Designing a minibinder against a Pantoea TolA domain

The target is a Pantoea protein annotated as containing a cell envelope integrity TolA C-terminal domain. The binder is a minibinder of 69 residues, with three helices and a tail.

Target sequence: MKKLIGVLFVMALAGCQAHSVSGSPAASQTSIHPANDADYHRSAAMAVQSEFYDADSYKGRTCNLQLHQVSGQMPDSINTVGGDPALCTAAIEAIKKAIEHGRYPVKPSSPDSKLTESIPMVISPH

Starting binder: PDYRELLRELIREAENSEDFSDSQKEKIKSAIRRILREYDSPELLEYYYFLAKSYVEMPGGFVKFALPQ

Computed backbone of the complex, before any changes:
Amino acid sequence: MKKLIGVLFVMALAGCQAHSVSGSPAASQTSIHPANDADYHRSAAMAVQSEFYDADSYKGRTCNLQLHQVSGQMPDSINTVGGDPALCTAAIEAIKKAIEHGRYPVKPSSPDSKLTESIPMVISPH
Amino acid sequence: PDYRELLRELIREAENSEDFSDSQKEKIKSAIRRILREYDSPELLEYYYFLAKSYVEMPGGFVKFALPQ
């Protein structure tokens, strides 16, 4: 059984070059574009939750954040409105991680952009 | 779609939820009633409907989006 697969080797290598085998899952599809506001809210909540490693340590605490996010962009500010300082610090870090990892969604078009660009987020581990 | 009626259906859905306390149900219903009183724009009613819908549909998550006002 000869390795005539070696002939395909040249074409396969060319194909592999086109696929870019950098050793980690490519994050080149980094922008998540929700179809509507419901998909945005779901995707954002899941993204932030996925970056929380230690949510159990904050059980019973609450954090209120205010994000500012322009349609088509990532959040450009995250402000603490109230709640537990340690939880809020962890929540801000989780949001930053979600953005860095390309999991946080781009904001879809929304009416009255001045009103809808201010996004109140509540963190309440149970 | 009639987003006013959809918002009214969300009030009923929140009332019948097994995942919210009575206090949480009252806050959700009050917020949706405020939306219905304060907004006539079909586009804003659509936006607030989807915001409220995402809140009602994710009761078990620990990251949520507060209903505005």
């Amino acid at each position: 059984m000869k390795k005539l697969i070696g002939v395909l080797f040249v074409m396969a290598l060319a194909g592999c070059q086109a696929h870019s085998v950098s050793g980690s899952p490519a994050a080149s599809q980094t922008s998540i574009h929700p179809a509507n506001d419901a998909d945005y809210h779901r995707s954002a909540a899941m993204a932030v939750q996925s970056e929380f490693y230690d949510a159990d340590s904050y059980k019973g605490r609450t954090c209120n954040l205010q994000l500012h996010q322009v349609s088509g962009q990532m959040p450009d500010s995250i402000n603490t409105v109230g709640g537990d300082p340690a939880l809020c610090t962890a929540a801000i870090e989780a949001i930053k991680k979600a953005i860095e990892h390309g999991r946080y969604p781009v904001k879809p078009s929304s009416p009255d952009s001045k009103l809808t660009e201010s996004i109140p987020m509540v963190i309440s581990p149970h | 779609p009639d987003y006013r009626e959809l918002l009214r259906e969300l009030i009923r859905e929140a009332e019948n939820s097994e995942d919210f306390s009575d206090s949480q149900k009252e806050k959700i219903k009050s917020a949706i009633r405020r939306i219905l009183r304060e907004y006539d724009s079909p586009e804003l009613l659509e936006y607030y409907y989807f915001l409220a819908k995402s809140y009602v549909e994710m009761p078990g998550g620990f990251v949520k989006f507060a209903l505005p006002q």

The site on the target includes a helical face from Asp37 to Gln49, a stretch from Ser110 to Thr116, and a strand from Ile119 to Ile123 that leads into a loop. The binder's third helix lies against the first two regions, and its tail runs alongside the strand. Every structure here is computed, and every gain, loss or tie is an estimate rather than a measurement.

What does S23A do to the starting design? Ser23, in the binder's second helix, has no lasting contact with the target. Predicted affinity holds level. Alanine generally suits a helix, but it makes no contact either, and the substitution is not kept.

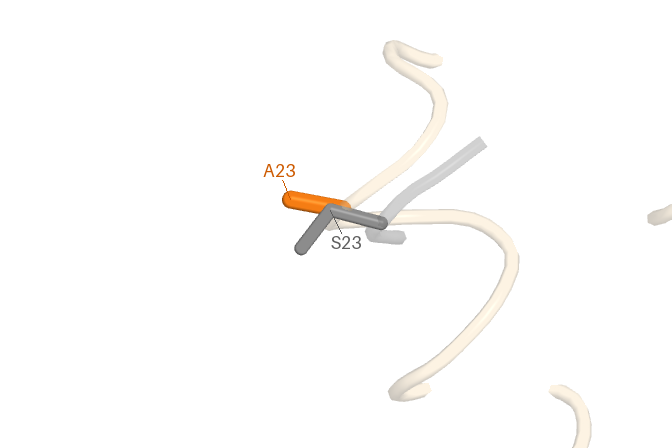
S23A, with no target residue near enough to draw; close-ups show the old side chain in gray, the new one in orange and target residues in blue. In every panel, a dashed line is a polar contact in that particular model; the text follows the consensus of the predictions, so the two can differ.

Does a larger side chain in the first helix matter, as in A14V? The binder's Ala14 sits away from the interface. The calculation rates the two designs about equally. Valine also stays clear of the target, so alanine remains.

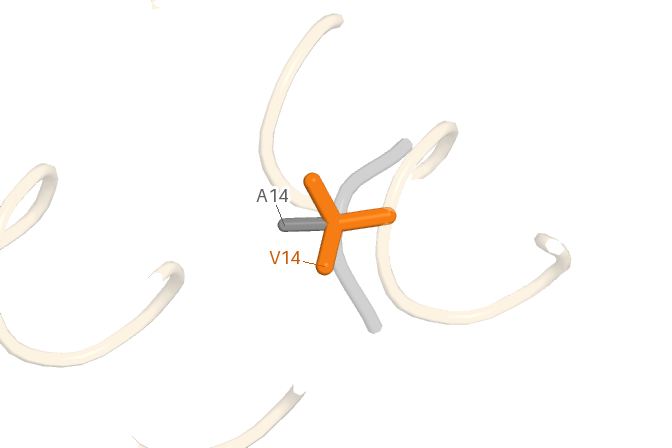
A14V, with no target residue within drawing range.

What about removing a charge with E5A? Glu5, also in the first helix, has no regular partner on the target. Predicted affinity is essentially unchanged. Ala5 finds no partner either, and although the binder's Tyr47 loses touch with the target's Pro111, no cost is apparent. The starting design stands.

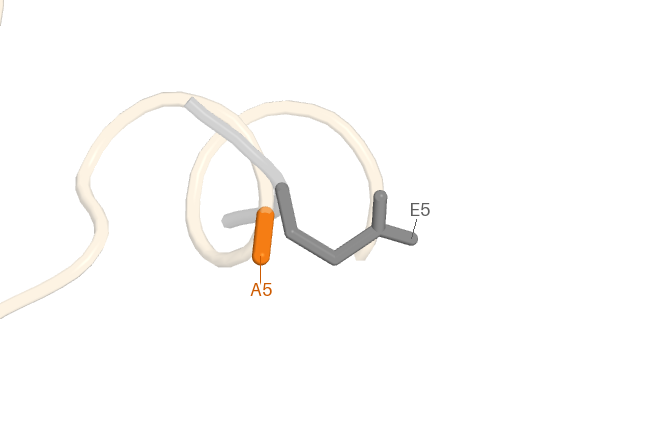
E5A, with no target residue nearby.

How does L44E fare? Leu44, in the binder's third helix, rests against the target's Leu115. This design is disfavored by the calculation and set aside. The model no longer places the binder reliably, so new contacts cannot be described. A plausible reason is that a carboxylate, which prefers water, is a poor replacement in a contact between two leucines.

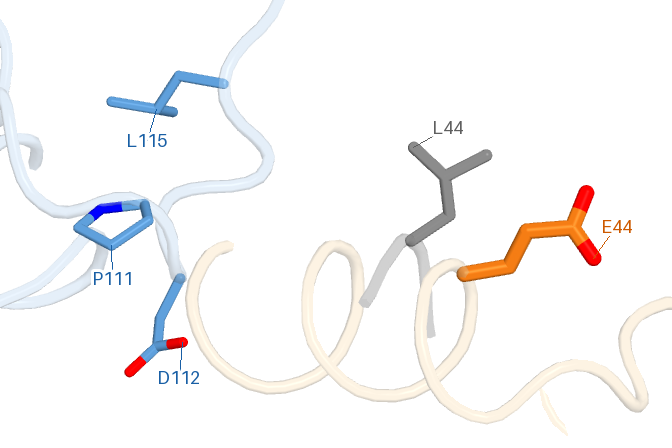
L44E beside the target's Pro111, Asp112 and Leu115.

And if glutamate goes into the second helix, through Q24E? The binder's Gln24 does not engage the target. The calculation shows no real preference. Glu24 is likewise out of contact, which probably explains why the charge is tolerated, and the starting design is retained.

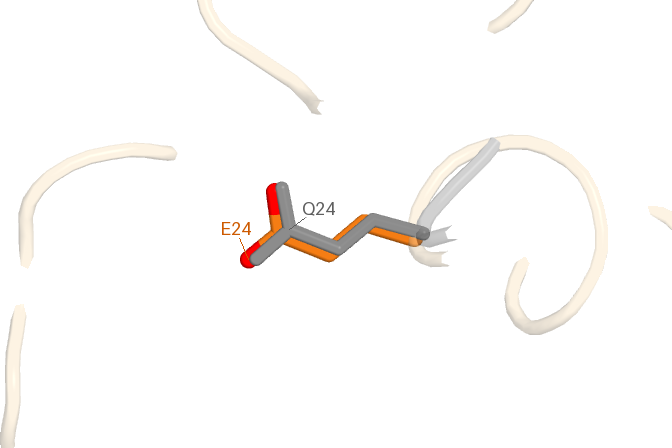
Q24E, with the old binder overlaid on the new pose and no target residue in range.

What happens with E43R+Y47L+E57R, all in the third helix? Glu43 touches the target's Pro111, Tyr47 spans its Asp37, Ser110, Pro111 and Thr116, and Glu57 only grazes its Arg42. Predicted affinity falls, and the design is dropped. Its position on the target is uncertain. Leucine may cover less surface than the tyrosine ring, and Arg57 could repel Arg42, but the three substitutions cannot be judged separately.

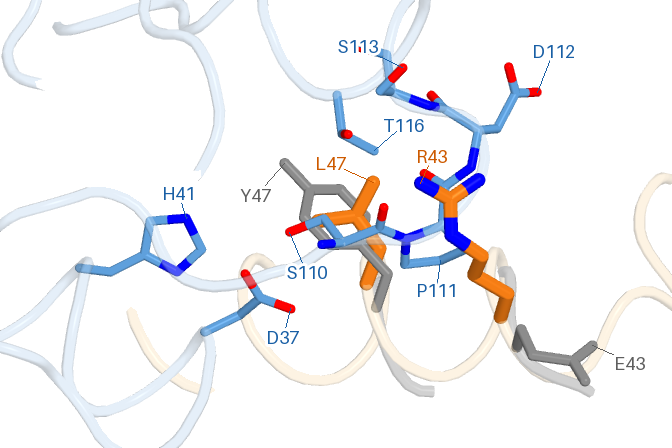
Y47L and E43R overlaid on the earlier pose, near target residues including Asp37, His41, Pro111 and Thr116.

How does A31S+S54V+A66P compare? Ala31, in the second helix, is off the interface, and Ser54, in the third, touches the target's His41. Ala66, in the tail, lies against the target's Pro120 and shares a backbone hydrogen bond with it. The calculation favors this combination, which becomes the best design so far.

Ser31 makes no contact, but Val54 reaches both Ala38 and His41 of the target, and the binder's Tyr47 now meets His41 too. Pro66 has no amide hydrogen and gives up the hydrogen bond, yet it lies along Pro120, Met121 and Val122. Broader nonpolar contact may explain the gain, though no single substitution can claim it. All three are carried forward.

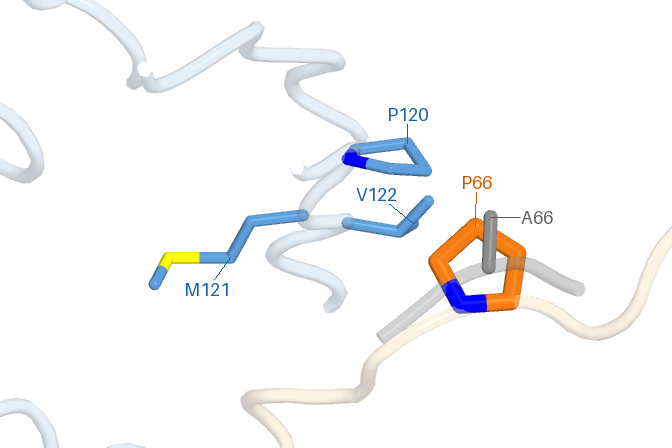
A66P against the target's Pro120, Met121 and Val122.

What if that proline becomes leucine, in P66L? The binder's Pro66 covers the target's strand from Pro120 to Val122. Predicted affinity falls, so proline stays. Leu66 restores the backbone hydrogen bond to Pro120, and the binder's Gly60 gains one to the target's His126, but position 66 loses Met121. The proline ring's fit and stiffness may be worth more here than the added bonds.

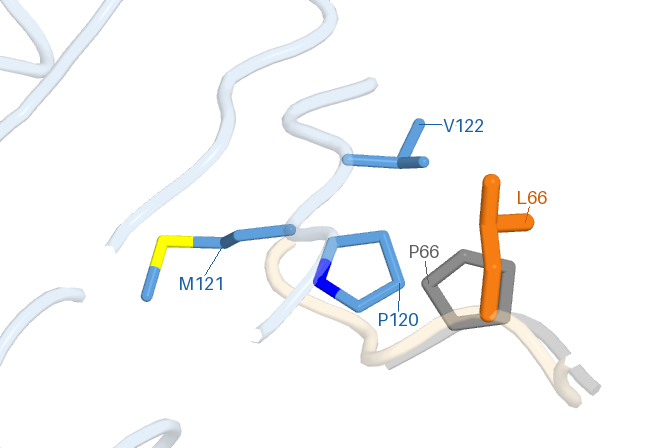
P66L alongside the target's Pro120, Met121 and Val122.

Where does L44K+L51W+P66G lead? The binder's Leu44 meets the target's Leu115, Leu51 meets His41, and Pro66 sits on the strand. The design is strongly disfavored by the calculation and is discarded. No dependable arrangement of the complex emerges. Lysine puts a charge at a nonpolar contact, tryptophan may crowd His41, and glycine loosens the tail. Any of these could contribute.

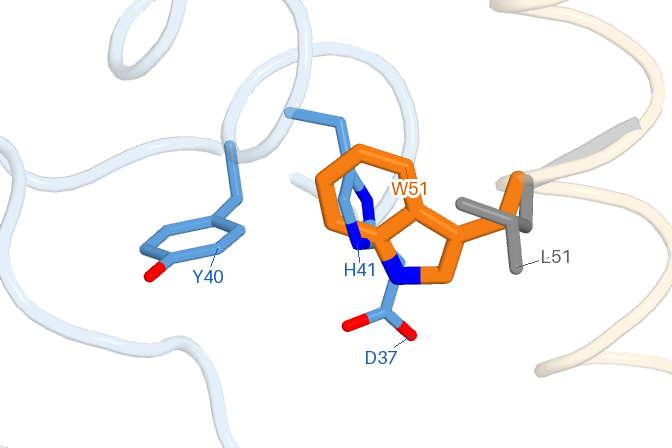
L51W overlaid on the earlier pose, with the target's Asp37, Tyr40 and His41.

What does a large aromatic ring do in E43W? The binder's Glu43 lies against the target's Pro111. Predicted affinity falls, and glutamate is kept. Trp43 contacts the target's Lys114 instead, as does the binder's Tyr47, while its Glu46 forms a salt bridge to that lysine and its Met58 reaches the target's Met46. But Tyr47 lets go of Asp37, His41 and Thr116. The interface seems to shift toward Lys114, trading the tyrosine's seat for contacts that do not compensate.

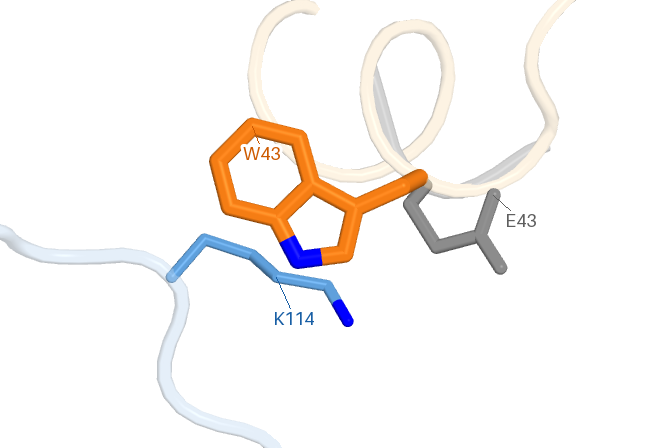
E43W near the target's Lys114, with the old binder overlaid on the new pose.

How does the tail respond to F62K+V63S+F65V? The binder's Phe62 touches the target's Gln49, Phe52, Ala55, Ile123 and Pro125, and its backbone hydrogen-bonds to Gln49 and Ser124. Val63 also bonds to Gln49 through its backbone and sits among Ala45, Val48, Met121 and Ile123. Phe65 lies against His41, Ala44, Ala45, Ile119 and Met121.

Predicted affinity falls sharply, and the design is not kept. The model cannot settle on a binding position. These side chains fill a largely hydrophobic surface between the target's helix and strand, and charged, polar or smaller replacements probably leave it poorly covered. Their individual shares are unknown.

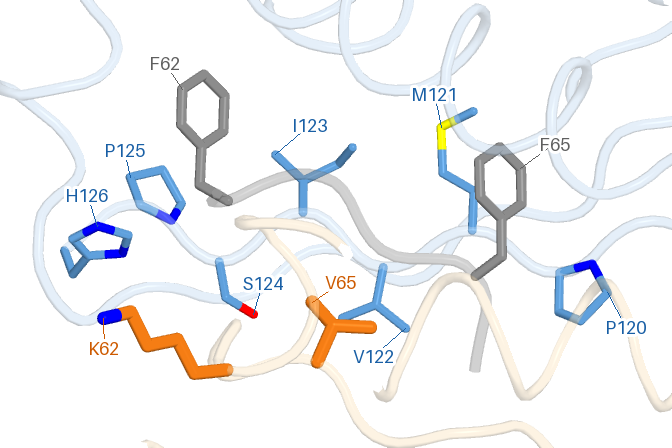
F65V and F62K overlaid on the earlier pose, beside the target's Pro120 through His126.

What comes of Y47A+V54S+F62D, which spans helix and tail? Tyr47 touches the target's Asp37, His41 and Thr116, Val54 touches Ala38 and His41, and Phe62 occupies the patch around Phe52 and Ile123. The calculation disfavors this design by a wide margin, leaving the best design so far in place. The predicted placement is unreliable. Losing two rings while bringing a charge to a hydrophobic patch is a likely cause, but the effects are entangled.

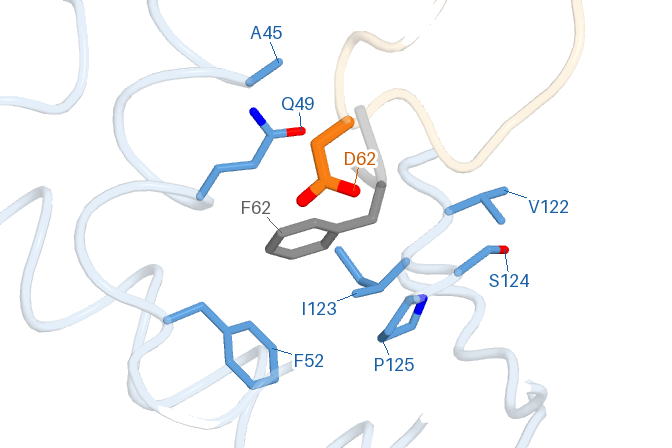
F62D overlaid on the earlier pose, near target residues including Gln49, Phe52, Ile123 and Pro125.

Does A52V make a difference? Ala52 belongs to the binder's third helix but has no persistent contact with the target. Predicted affinity rises substantially, and this becomes the best design so far. Val52 does not touch the target either. Elsewhere, the binder's Met58 gains the target's Met46, and the backbone of Gly60 hydrogen-bonds to His126. Both contacts have appeared in disfavored designs, so they hardly explain the gain. Valine may improve packing within the binder and thereby position the helix and tail, though that is conjecture.

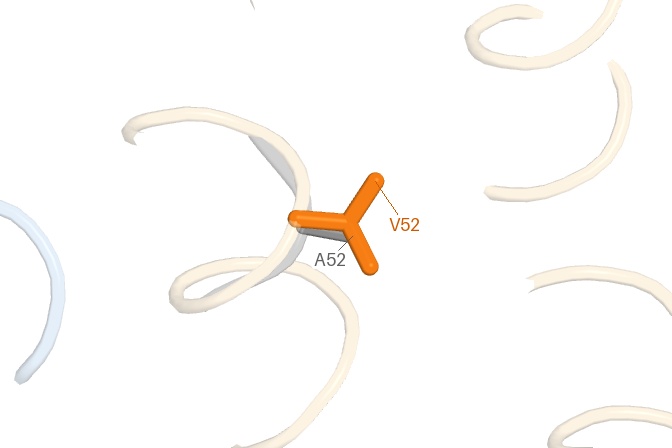
A52V, with no target residue close enough to show.

With Val52 in place, what does L44D do? The binder's Leu44 still rests on the target's Leu115. Predicted affinity falls steeply, so leucine stays. The binder's location becomes uncertain. Glutamate, lysine in a combination, and now aspartate have all been disfavored here, suggesting that the position needs a nonpolar side chain.

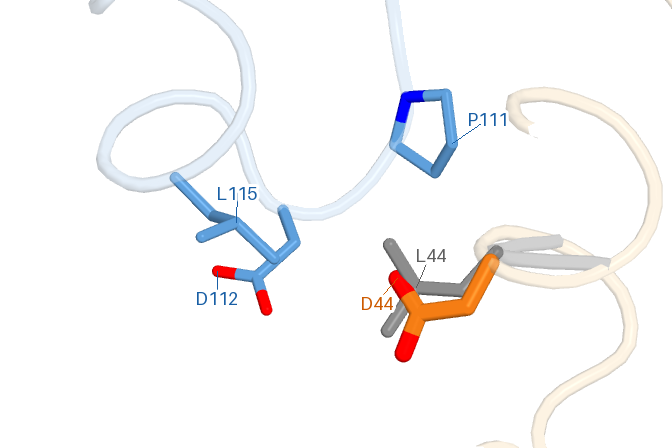
L44D overlaid on the earlier pose, by the target's Pro111, Asp112 and Leu115.

And aspartate one turn along the helix, in Y47D? The binder's Tyr47 bridges the target's Asp37, His41, Pro111 and Thr116. This design is heavily disfavored by the calculation, and tyrosine is retained. There is no trustworthy complex to inspect. Aspartate is presumably too short to span these residues, and it may repel Asp37. The earlier combinations containing leucine or alanine here are consistent with a need for the large ring.

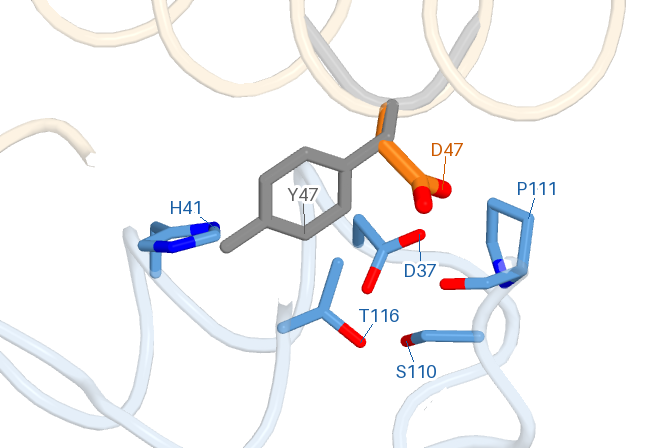
Y47D overlaid on the earlier pose, with the target's Asp37, His41, Ser110, Pro111 and Thr116.

What about the same residue another turn along, in F50D? The binder's Phe50 lies against the target's Asn36, Asp37 and Ala38. Predicted affinity rises, making this the best design so far. Asp50 keeps contact with Asp37 and Ala38 and forms a hydrogen bond to the backbone of Ala38. These residues lie at the start of a target helix, where free backbone amides and the helix dipole often welcome a carboxylate. That may outweigh having the like charge of Asp37 close by.

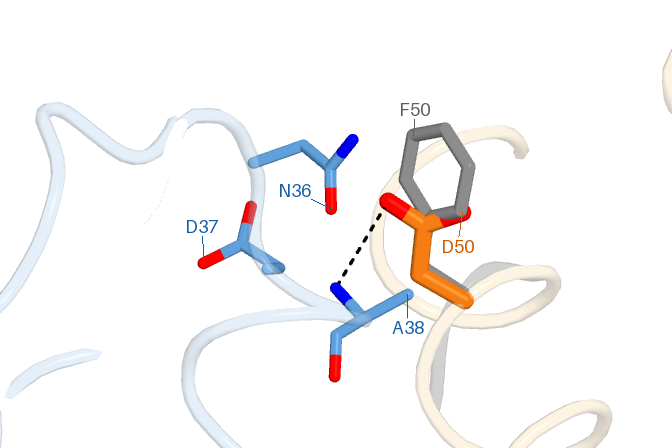
F50D beside the target's Asn36, Asp37 and Ala38.

How much does Y39V matter? Tyr39, in the loop before the binder's third helix, only brushes the target's Leu115. Predicted affinity falls a long way, and the substitution is not kept. Val39 has no sustained contact with the target. The binder's Glu43, Leu44 and Tyr47 all lose Pro111, while Glu43 and Tyr47 pick up Lys114. The shift recalls E43W and suggests that Tyr39 helps hold this end of the interface in position.

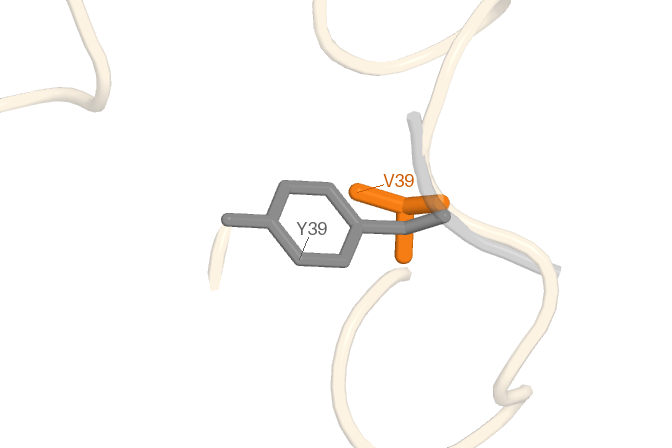
Y39V, with the old binder overlaid on the new pose and no target residue near enough to draw.

The best design overall therefore carries A31S+F50D+A52V+S54V+A66P. The calculation strongly favors it over the start and models its interface with confidence, including a salt bridge from the binder's Glu57 to the target's Arg42.

Final binder: PDYRELLRELIREAENSEDFSDSQKEKIKSSIRRILREYDSPELLEYYYDLVKVYVEMPGGFVKFPLPQ

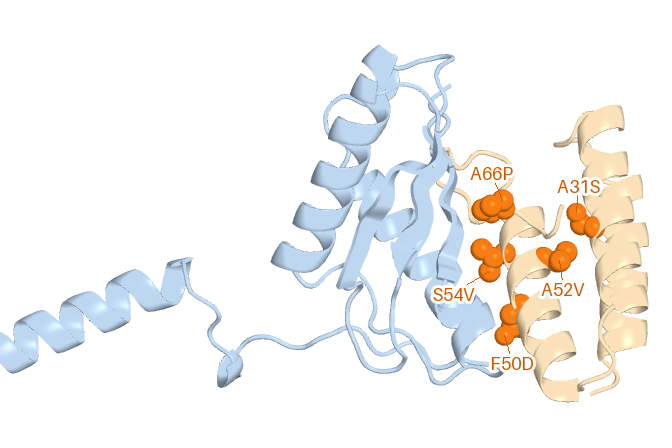
The final complex, with the target in pale blue, the binder in pale orange and side chains that differ from the start as orange spheres.

What, then, does this target want from a binder? The predictions favor a tail that pairs its backbone with the target's Val122 and Ser124 while Phe62, Val63 and Phe65 fill the hydrophobic surface beside the strand, although those three were changed only in combinations. At binder position 66, proline is preferred to leucine.

In the binder's third helix, the predictions favor nonpolar Leu44 near the target's Pro111 and Leu115, and the broad ring of Tyr47 between Asp37, His41 and Pro111. Leu51 and Val54 supply nonpolar contact with His41, though neither was tested alone, and Asp50 offers a hydrogen bond acceptor to the backbone of Ala38. Val52 and Tyr39 are also favored despite little or no direct contact, probably as supports.

The calculations argue against charge at binder position 44, aspartate at 47, tryptophan at 43, valine at 39, and stripping the tail of its hydrophobic side chains. The single substitutions tried in the first two helices, away from the target, leave predicted affinity about where it was.